# Designing a nanobody against a DUF6388 family protein

Our target is a DUF6388 family protein from Pseudomonadaceae.

Target sequence: MSYKERLQEARAKFFIDNPALAATIDNVSLTVIESVGMSVDDYRHQKRVEVYAKAQEASGKDPAGFCAHILGASADQEQAWRLEQHRKIASAMGMEWGEYKALNRISE

Starting nanobody, numbered sequentially like the target: QVQLQESGGGSVQAGGSLTLSCAASGYTDDIFITGWFRQAPGKENEGVAAIDDFLDLKTYADSVKGRFTISRDNAKDTVYLRMNSLKPEDTAIYYCASGVSLRFSRASAAYWGQGTQVTVSS

In silico complex, binder last:
Amino acid sequence: MSYKERLQEARAKFFIDNPALAATIDNVSLTVIESVGMSVDDYRHQKRVEVYAKAQEASGKDPAGFCAHILGASADQEQAWRLEQHRKIASAMGMEWGEYKALNRISE
Amino acid sequence: QVQLQESGGGSVQAGGSLTLSCAASGYTDDIFITGWFRQAPGKENEGVAAIDDFLDLKTYADSVKGRFTISRDNAKDTVYLRMNSLKPEDTAIYYCASGVSLRFSRASAAYWGQGTQVTVSS
């Protein structure tokens, strides 16, 4: 499962768990949305992204940690997700994995 | 399909500054690592800086630490590389790329456009 899929799932669950926030976004009138020049779908998506991002910032967690928290991931699952992403960064930068781990103080 | 367009290259004197931009469109599917890479004449492609959305992490090559800053705009559709204290050794074609396709070859990398030339004269 990719980070995009995990993020989409976490965002959906976040608004299921916070229906008042979902309602605040979904109940904005079409007239108001049209007055700012956006489609309904684009407006609601942008607002969900914004509200989720602010909740993540308020939590003090980074995006991986907040995503794992929302999805109820175990500590082992979260660590596996983080290591997968670290390996992608190391590969993209041309860094040896052992060197990357030392730089980022990663234990596995 | 992601399309990336670089801009902001040019010629500057040593000690000068440039800011490169990487505008993305169609970018939707993968864990998003956006990086700047450079190739100087006669050298291999080198990772310069990367920004990762999942770990909220910026990574720099040792040669540019403290001088270059990678950042992303609020809409996350443009990634910037601010280059300060430029040296002649920074002269290269700079490429923006995303994803892990880079490990297969430069020809199969997600480079969009021709790259942007940065030339630093002493």

The structures and effects we discuss are a structural model's predictions, plausible but never measured.

## Arginine 103 to lysine

We begin in the nanobody's CDR3 with arginine 103 to lysine, and the variant ranks about level with the start. Neither positively charged side chain keeps a steady contact with the target. A salt bridge appears between binder Asp30 and target Lys4, but brings no clear gain, so we keep arginine.

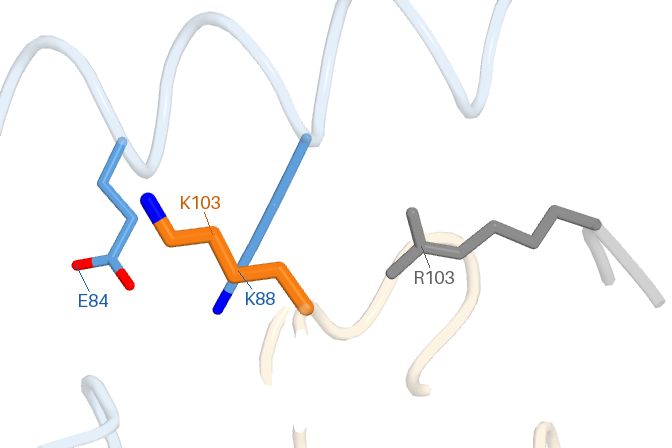
Arginine 103 to lysine, overlaid near target Glu84 and Lys88, with the old side chain gray, the new one orange and target residues blue. Dashes in these pictures mark polar contacts in a single prediction; the text goes by what most predictions agree on, which may be fewer bonds.

## Aspartate 52 to glutamate, phenylalanine 54 to leucine

Moving to CDR2, we pair aspartate 52 to glutamate with phenylalanine 54 to leucine. The result is expected to be a weaker binder.

In the starting design, Asp52 hydrogen-bonds to the target's Gln85 and rests against its Ile89. Binder Phe54 nestles among target Tyr3, Ala64, Trp81 and Gln85, and its backbone hydrogen-bonds to that of Ala64. The variant cannot be placed reliably. Lengthening the acid or losing the ring could each be responsible, and we keep neither mutation.

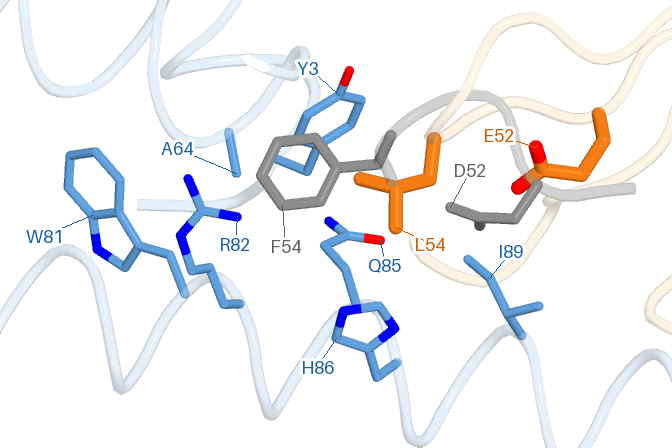
Aspartate 52 to glutamate and phenylalanine 54 to leucine, with target Tyr3, Ala64, Trp81, Gln85 and Ile89.

## Phenylalanine 54 to tyrosine

On its own, phenylalanine 54 to tyrosine is predicted to impair binding severely. We have added only a hydroxyl, yet the model no longer settles on a binding position. Perhaps the pocket formed around the target's Tyr3, Ala64 and Trp81 offers that group neither room nor a hydrogen-bond partner. Phenylalanine stays.

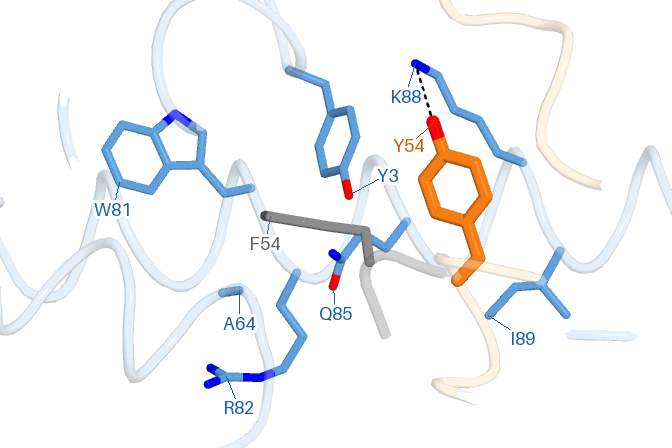
Phenylalanine 54 to tyrosine, among target Tyr3, Ala64, Trp81 and Gln85.

## Leucine 55 to arginine, leucine 102 to asparagine

Now take leucine 55 to arginine in CDR2, with leucine 102 to asparagine in CDR3. This variant ranks far lower.

Binder Leu55 normally lies against target Arg82, Gln85 and His86, while binder Leu102 touches target Ala92. Both nonpolar side chains become polar, and a new positive charge near the target's Arg82 may be repelled. With no trustworthy complex to inspect, we cannot divide the blame. Both leucines remain.

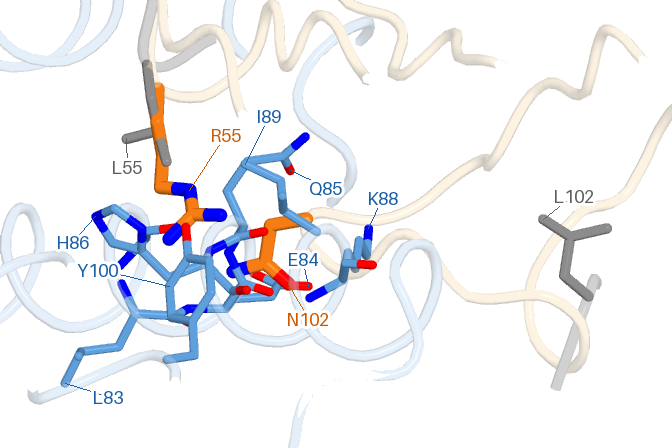
Leucine 55 to arginine and leucine 102 to asparagine, overlaid on the earlier pose near target Gln85, His86, Lys88 and Ile89.

## Isoleucine 33 to leucine, leucine 55 to glycine

Combining isoleucine 33 to leucine in CDR1 with leucine 55 to glycine is predicted to destabilize the complex greatly. Binder Ile33 touches target Lys88, and leucine merely rearranges its carbons. Glycine, however, removes the whole side chain that covers target Arg82, Gln85 and His86. That makes glycine the likelier cause, though the variant's placement is too uncertain to tell. We discard it.

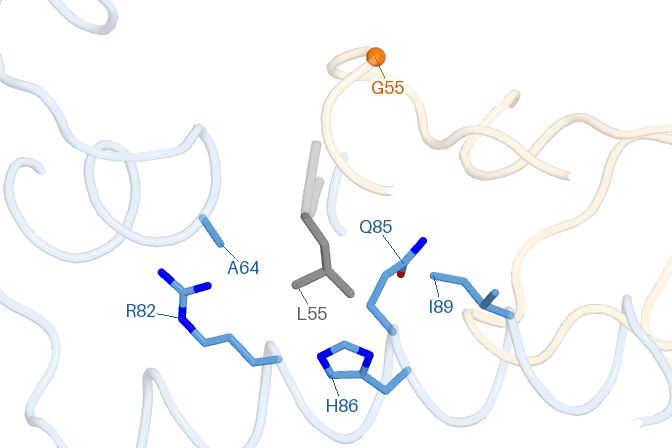
Leucine 55 to glycine, overlaid on the earlier pose beside target Arg82, Gln85 and His86.

## Isoleucine 31 to leucine, valine 100 to tyrosine

With isoleucine 31 to leucine in CDR1 and valine 100 to tyrosine in CDR3, we expect a weaker binder. Binder Ile31 leans on target Tyr3, and binder Val100 only grazes target Lys88. A bulky ring might crowd this area, but no dependable arrangement emerges to show it. The start remains the best design so far.

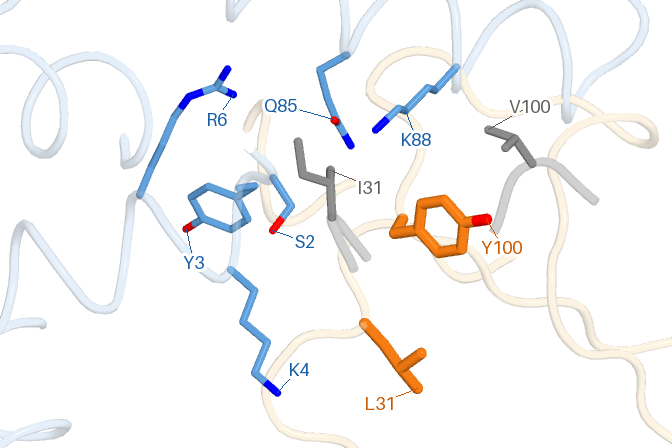
Isoleucine 31 to leucine and valine 100 to tyrosine, overlaid on the earlier pose near target Tyr3 and Lys88.

## Isoleucine 33 to leucine, leucine 57 to isoleucine

Here isoleucine 33 to leucine comes with leucine 57 to isoleucine in CDR2. The pair is predicted to improve binding substantially.

Binder residue 33 moves its contact from target Lys88 to Ile89. Binder residue 57, which only brushed several target residues, now settles on that same Ile89. The new branching probably fits this hydrophobic side chain better. Elsewhere, binder Tyr27 gains a hydrogen bond to target Asp42, and binder Asp29 meets target His45.

We cannot credit either mutation alone, and we carry both forward. The result also strengthens our earlier suspicion of glycine at position 55.

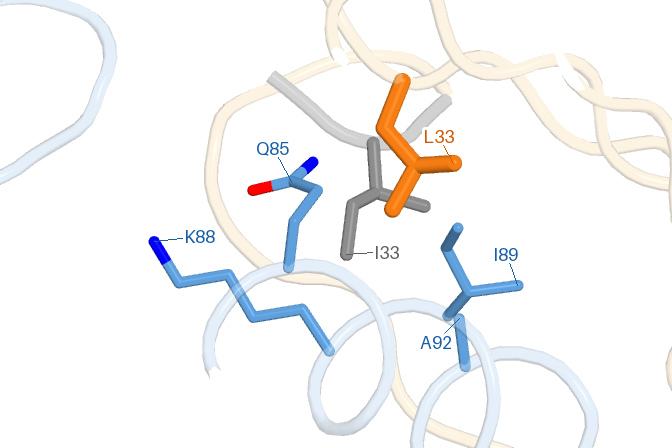
Isoleucine 33 to leucine, beside target Gln85, Lys88, Ile89 and Ala92.

## Phenylalanine 104 to threonine

Phenylalanine 104 to threonine, in CDR3, leaves the ranking essentially unchanged. The phenylalanine lies against target Met93 and Gly94 and makes a backbone hydrogen bond with target Ala92, which threonine only skims. Those contacts apparently contribute little, although the model draws them. With nothing gained, we keep phenylalanine.

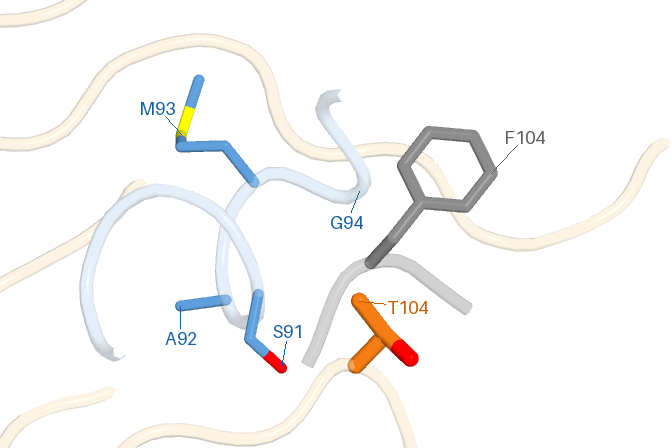
Phenylalanine 104 to threonine, near target Ala92, Met93 and Gly94.

## Phenylalanine 54 to tryptophan, leucine 55 to glycine

Next come phenylalanine 54 to tryptophan and leucine 55 to glycine, which together rank far below the best design so far. A larger ring must now fit beside the target's Tyr3 and Trp81, while the neighboring contact with its Arg82 and His86 loses its side chain. Either could explain why the model finds no convincing complex. We keep neither.

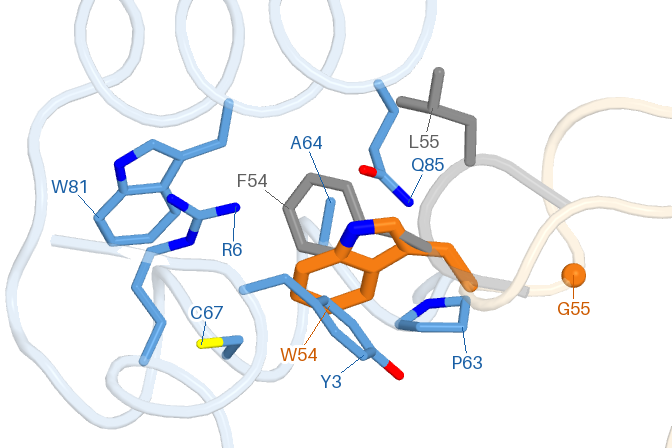
Phenylalanine 54 to tryptophan and leucine 55 to glycine, with target Tyr3, Ala64, Cys67, Trp81 and Gln85.

## Serine 101 to aspartate

Serine 101 to aspartate, in CDR3, is expected to give a stronger binder. Neither residue touches the target consistently in these models. Elsewhere, binder Phe54 picks up target Pro63, while binder Tyr27 loses its hydrogen bond to target Asp42. These contacts do not really explain the gain, but the variant becomes the best design so far.

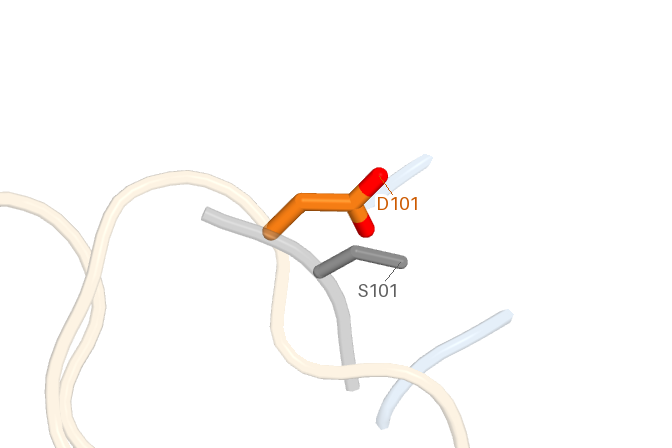
Serine 101 to aspartate, with no target residue close enough to be drawn.

## Phenylalanine 32 to proline, glycine 99 to phenylalanine

Phenylalanine 32 to proline in CDR1, joined by glycine 99 to phenylalanine in CDR3, is predicted to stabilize the complex.

The old ring at binder position 32 spans target Tyr3, Lys4 and Leu7, whereas proline keeps only Tyr3. At position 99, where glycine made no lasting contact, the new ring covers target Ala92. Binder Phe37 also meets that alanine as Phe104 leaves it, and binder Leu33 and Phe54 reach target Lys88 and Cys67, respectively.

A stiffer CDR1 and new hydrophobic packing may both help. We carry the pair forward without knowing their separate shares.

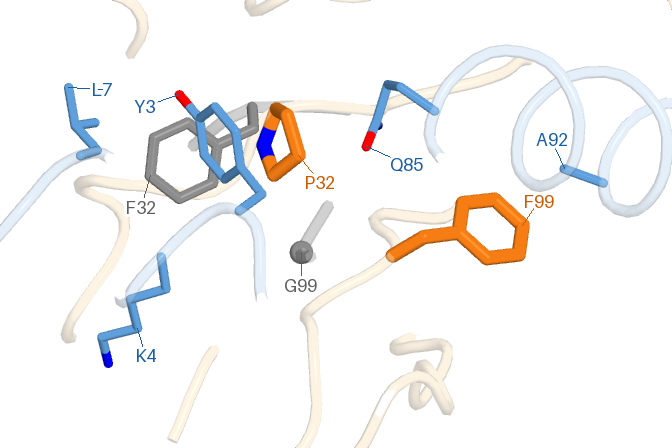
Phenylalanine 32 to proline and glycine 99 to phenylalanine, with target Tyr3, Lys4, Leu7 and Ala92.

## Leucine 33 to valine

The variant carrying leucine 33 to valine ranks lower. Leucine sits against the target's Lys88 and Ile89, but valine, a carbon shorter, scarcely reaches its Gln85 and Ile89. Being hydrophobic seems insufficient here without the length to cross the gap. We retain leucine.

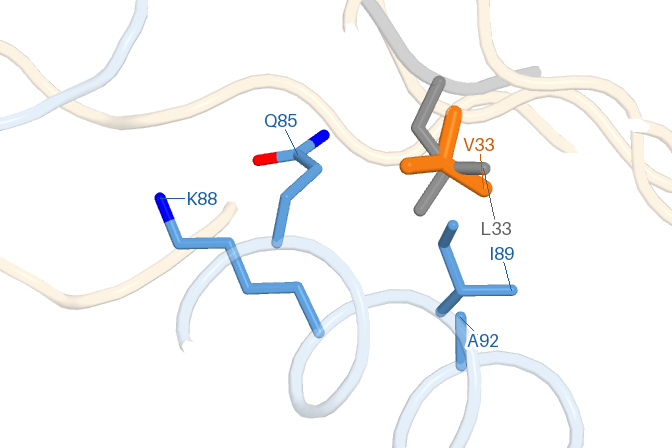
Leucine 33 to valine, beside target Gln85, Lys88, Ile89 and Ala92.

## Aspartate 29 to tyrosine, aspartate 30 to arginine

In CDR1, aspartate 29 to tyrosine and aspartate 30 to arginine are together predicted to impair binding.

In the best design so far, Asp29 hydrogen-bonds to target His45, and Asp30 forms a salt bridge with target Arg11 while touching Lys4 and Leu7. The replacements find different partners: tyrosine rests on target Ala53, and arginine bonds to target Gln56 and Glu57. Binder Pro32 also loses target Tyr3. The acids probably suit the original, positively charged patch, and even a new salt bridge does not make up for leaving it. Both aspartates stay.

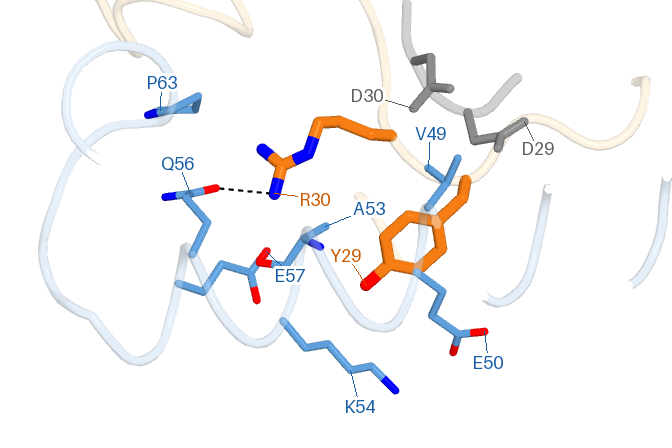
Aspartate 29 to tyrosine and aspartate 30 to arginine, overlaid on the new pose near target Ala53, Gln56 and Glu57.

## Phenylalanine 54 to glycine, aspartate 101 to histidine

We expect a much weaker binder from phenylalanine 54 to glycine with aspartate 101 to histidine.

Glycine preserves the backbone hydrogen bond to target Ala64 but empties the pocket around it. Binder Asp101, meanwhile, has acquired partners since we introduced it: it touches target Ser2, hydrogen-bonds to the backbone of Tyr3 and forms a salt bridge with Lys88. Histidine retains only glancing contact with target Ser2 and Lys4. Both losses plausibly matter, and we keep neither mutation.

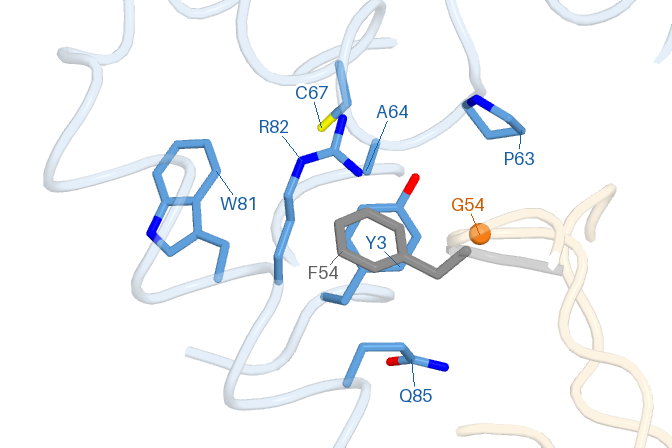
Phenylalanine 54 to glycine, among target Tyr3, Ala64, Cys67, Trp81 and Gln85.

## Aspartate 53 to isoleucine

Changing aspartate 53 to isoleucine in CDR2 is predicted to improve binding. Aspartate just brushes target Pro63, and isoleucine makes similarly light contact with target Pro63 and Tyr3. Binder Pro32 also gains target Gln85. Direct packing explains little, though removing an unpaired charge beside nonpolar residues may help. This is now the best design so far.

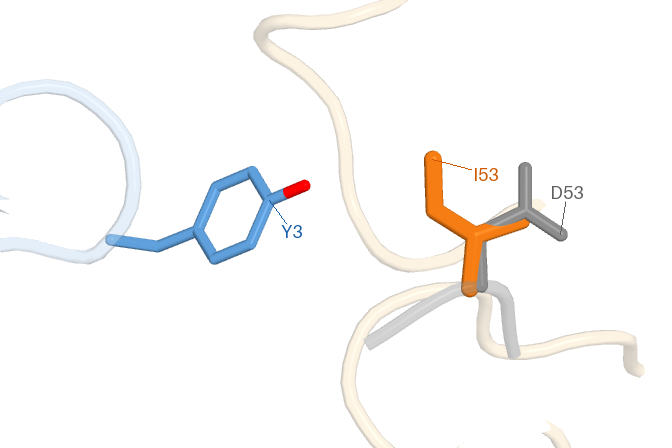
Aspartate 53 to isoleucine, near target Tyr3.

## Proline 32 to tyrosine

Proline 32 to tyrosine is predicted to destabilize the complex. Proline touches target Tyr3 and Gln85, while tyrosine touches Tyr3 and Lys88. The binder's neighboring residues lose contacts: Asp29 with target Val49, Leu33 with target Lys88, and Asp30 its salt bridge with target Arg11. Proline may be holding CDR1 in a shape that serves those neighbors, so it stays.

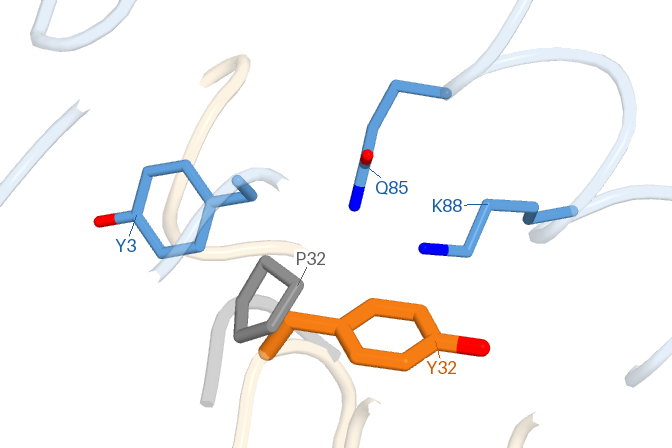
Proline 32 to tyrosine, with target Tyr3, Gln85 and Lys88.

## Leucine 55 to asparagine

With leucine 55 to asparagine alone, the design ranks far lower. Leucine's packing against target Arg82, Gln85 and His86 gives way to faint contacts. The nanobody shifts, and its Thr59 loses target Ile89. Asparagine is similar in size but polar, which suggests that this site needs a nonpolar surface, consistent with the arginine and glycine variants. We keep leucine.

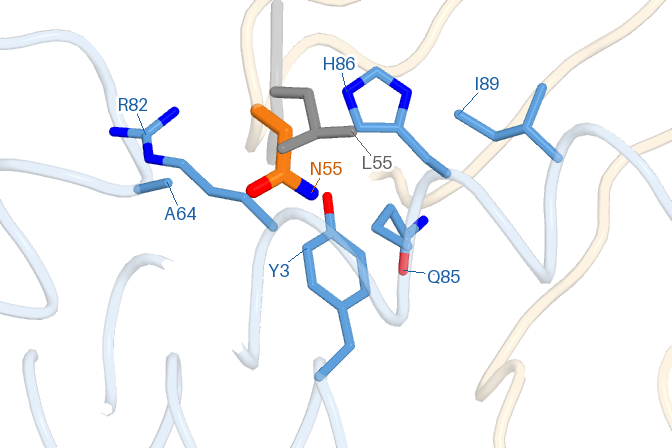
Leucine 55 to asparagine, beside target Ala64, Arg82, Gln85 and His86.

## Aspartate 52 to arginine

Aspartate 52 to arginine is predicted to impair binding sharply. The short acid hydrogen-bonds to target Gln85 and fits against Ile89, whereas arginine leaves the model without a reliable complex. Its length or reversed charge could be the cause, and length would also fit the earlier glutamate variant. Aspartate stays.

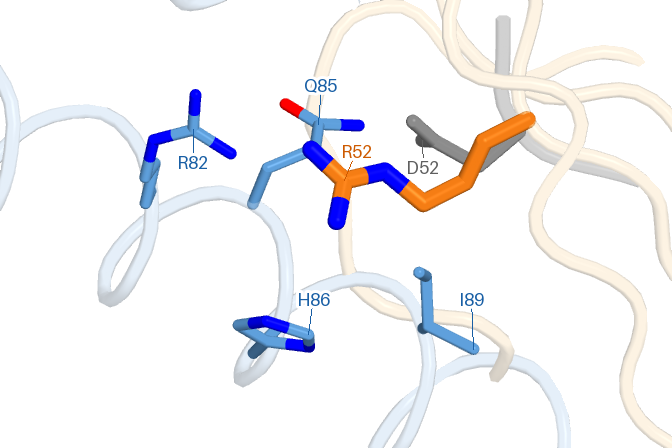
Aspartate 52 to arginine, overlaid on the earlier pose near target Arg82, Gln85, His86 and Ile89.

## What this target wants from a binder

The best design overall carries phenylalanine 32 to proline, isoleucine 33 to leucine, aspartate 53 to isoleucine, leucine 57 to isoleucine, glycine 99 to phenylalanine and serine 101 to aspartate. It ranks far higher than the start, and its interface is modelled with confidence.

Final sequence: QVQLQESGGGSVQAGGSLTLSCAASGYTDDIPLTGWFRQAPGKENEGVAAIDIFLDIKTYADSVKGRFTISRDNAKDTVYLRMNSLKPEDTAIYYCASFVDLRFSRASAAYWGQGTQVTVSS

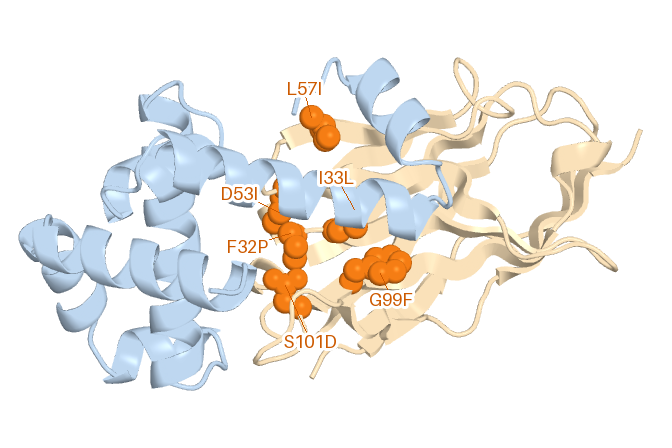
The whole final complex, with the target pale blue, the binder pale orange and side chains that differ from the start as orange spheres.

The predictions favor a binder anchored by CDR2. Its Phe54 fills the pocket of target Tyr3, Ala64, Cys67 and Trp81, its Leu55 covers target Arg82, Gln85 and His86, and its short Asp52 hydrogen-bonds to Gln85. Further along that target helix, they favor hydrophobic cover, with binder Leu33 and Ile57 on Ile89, and binder Phe37 and Phe99 on Ala92.

Around this core, the model prefers proline at binder position 32 and isoleucine at 53. It also favors acids facing the target's basic residues: binder Asp29 and Asp30 by target Arg11, and binder Asp101 by target Lys88.

The predictions argue against lengthening binder residue 52, adding even a hydroxyl to Phe54, making residue 55 polar or tiny, shortening Leu33, or replacing both CDR1 acids at 29 and 30. The clearest costs come at 52, 54 and 55, where every variant that changes the original side chains ranks lower.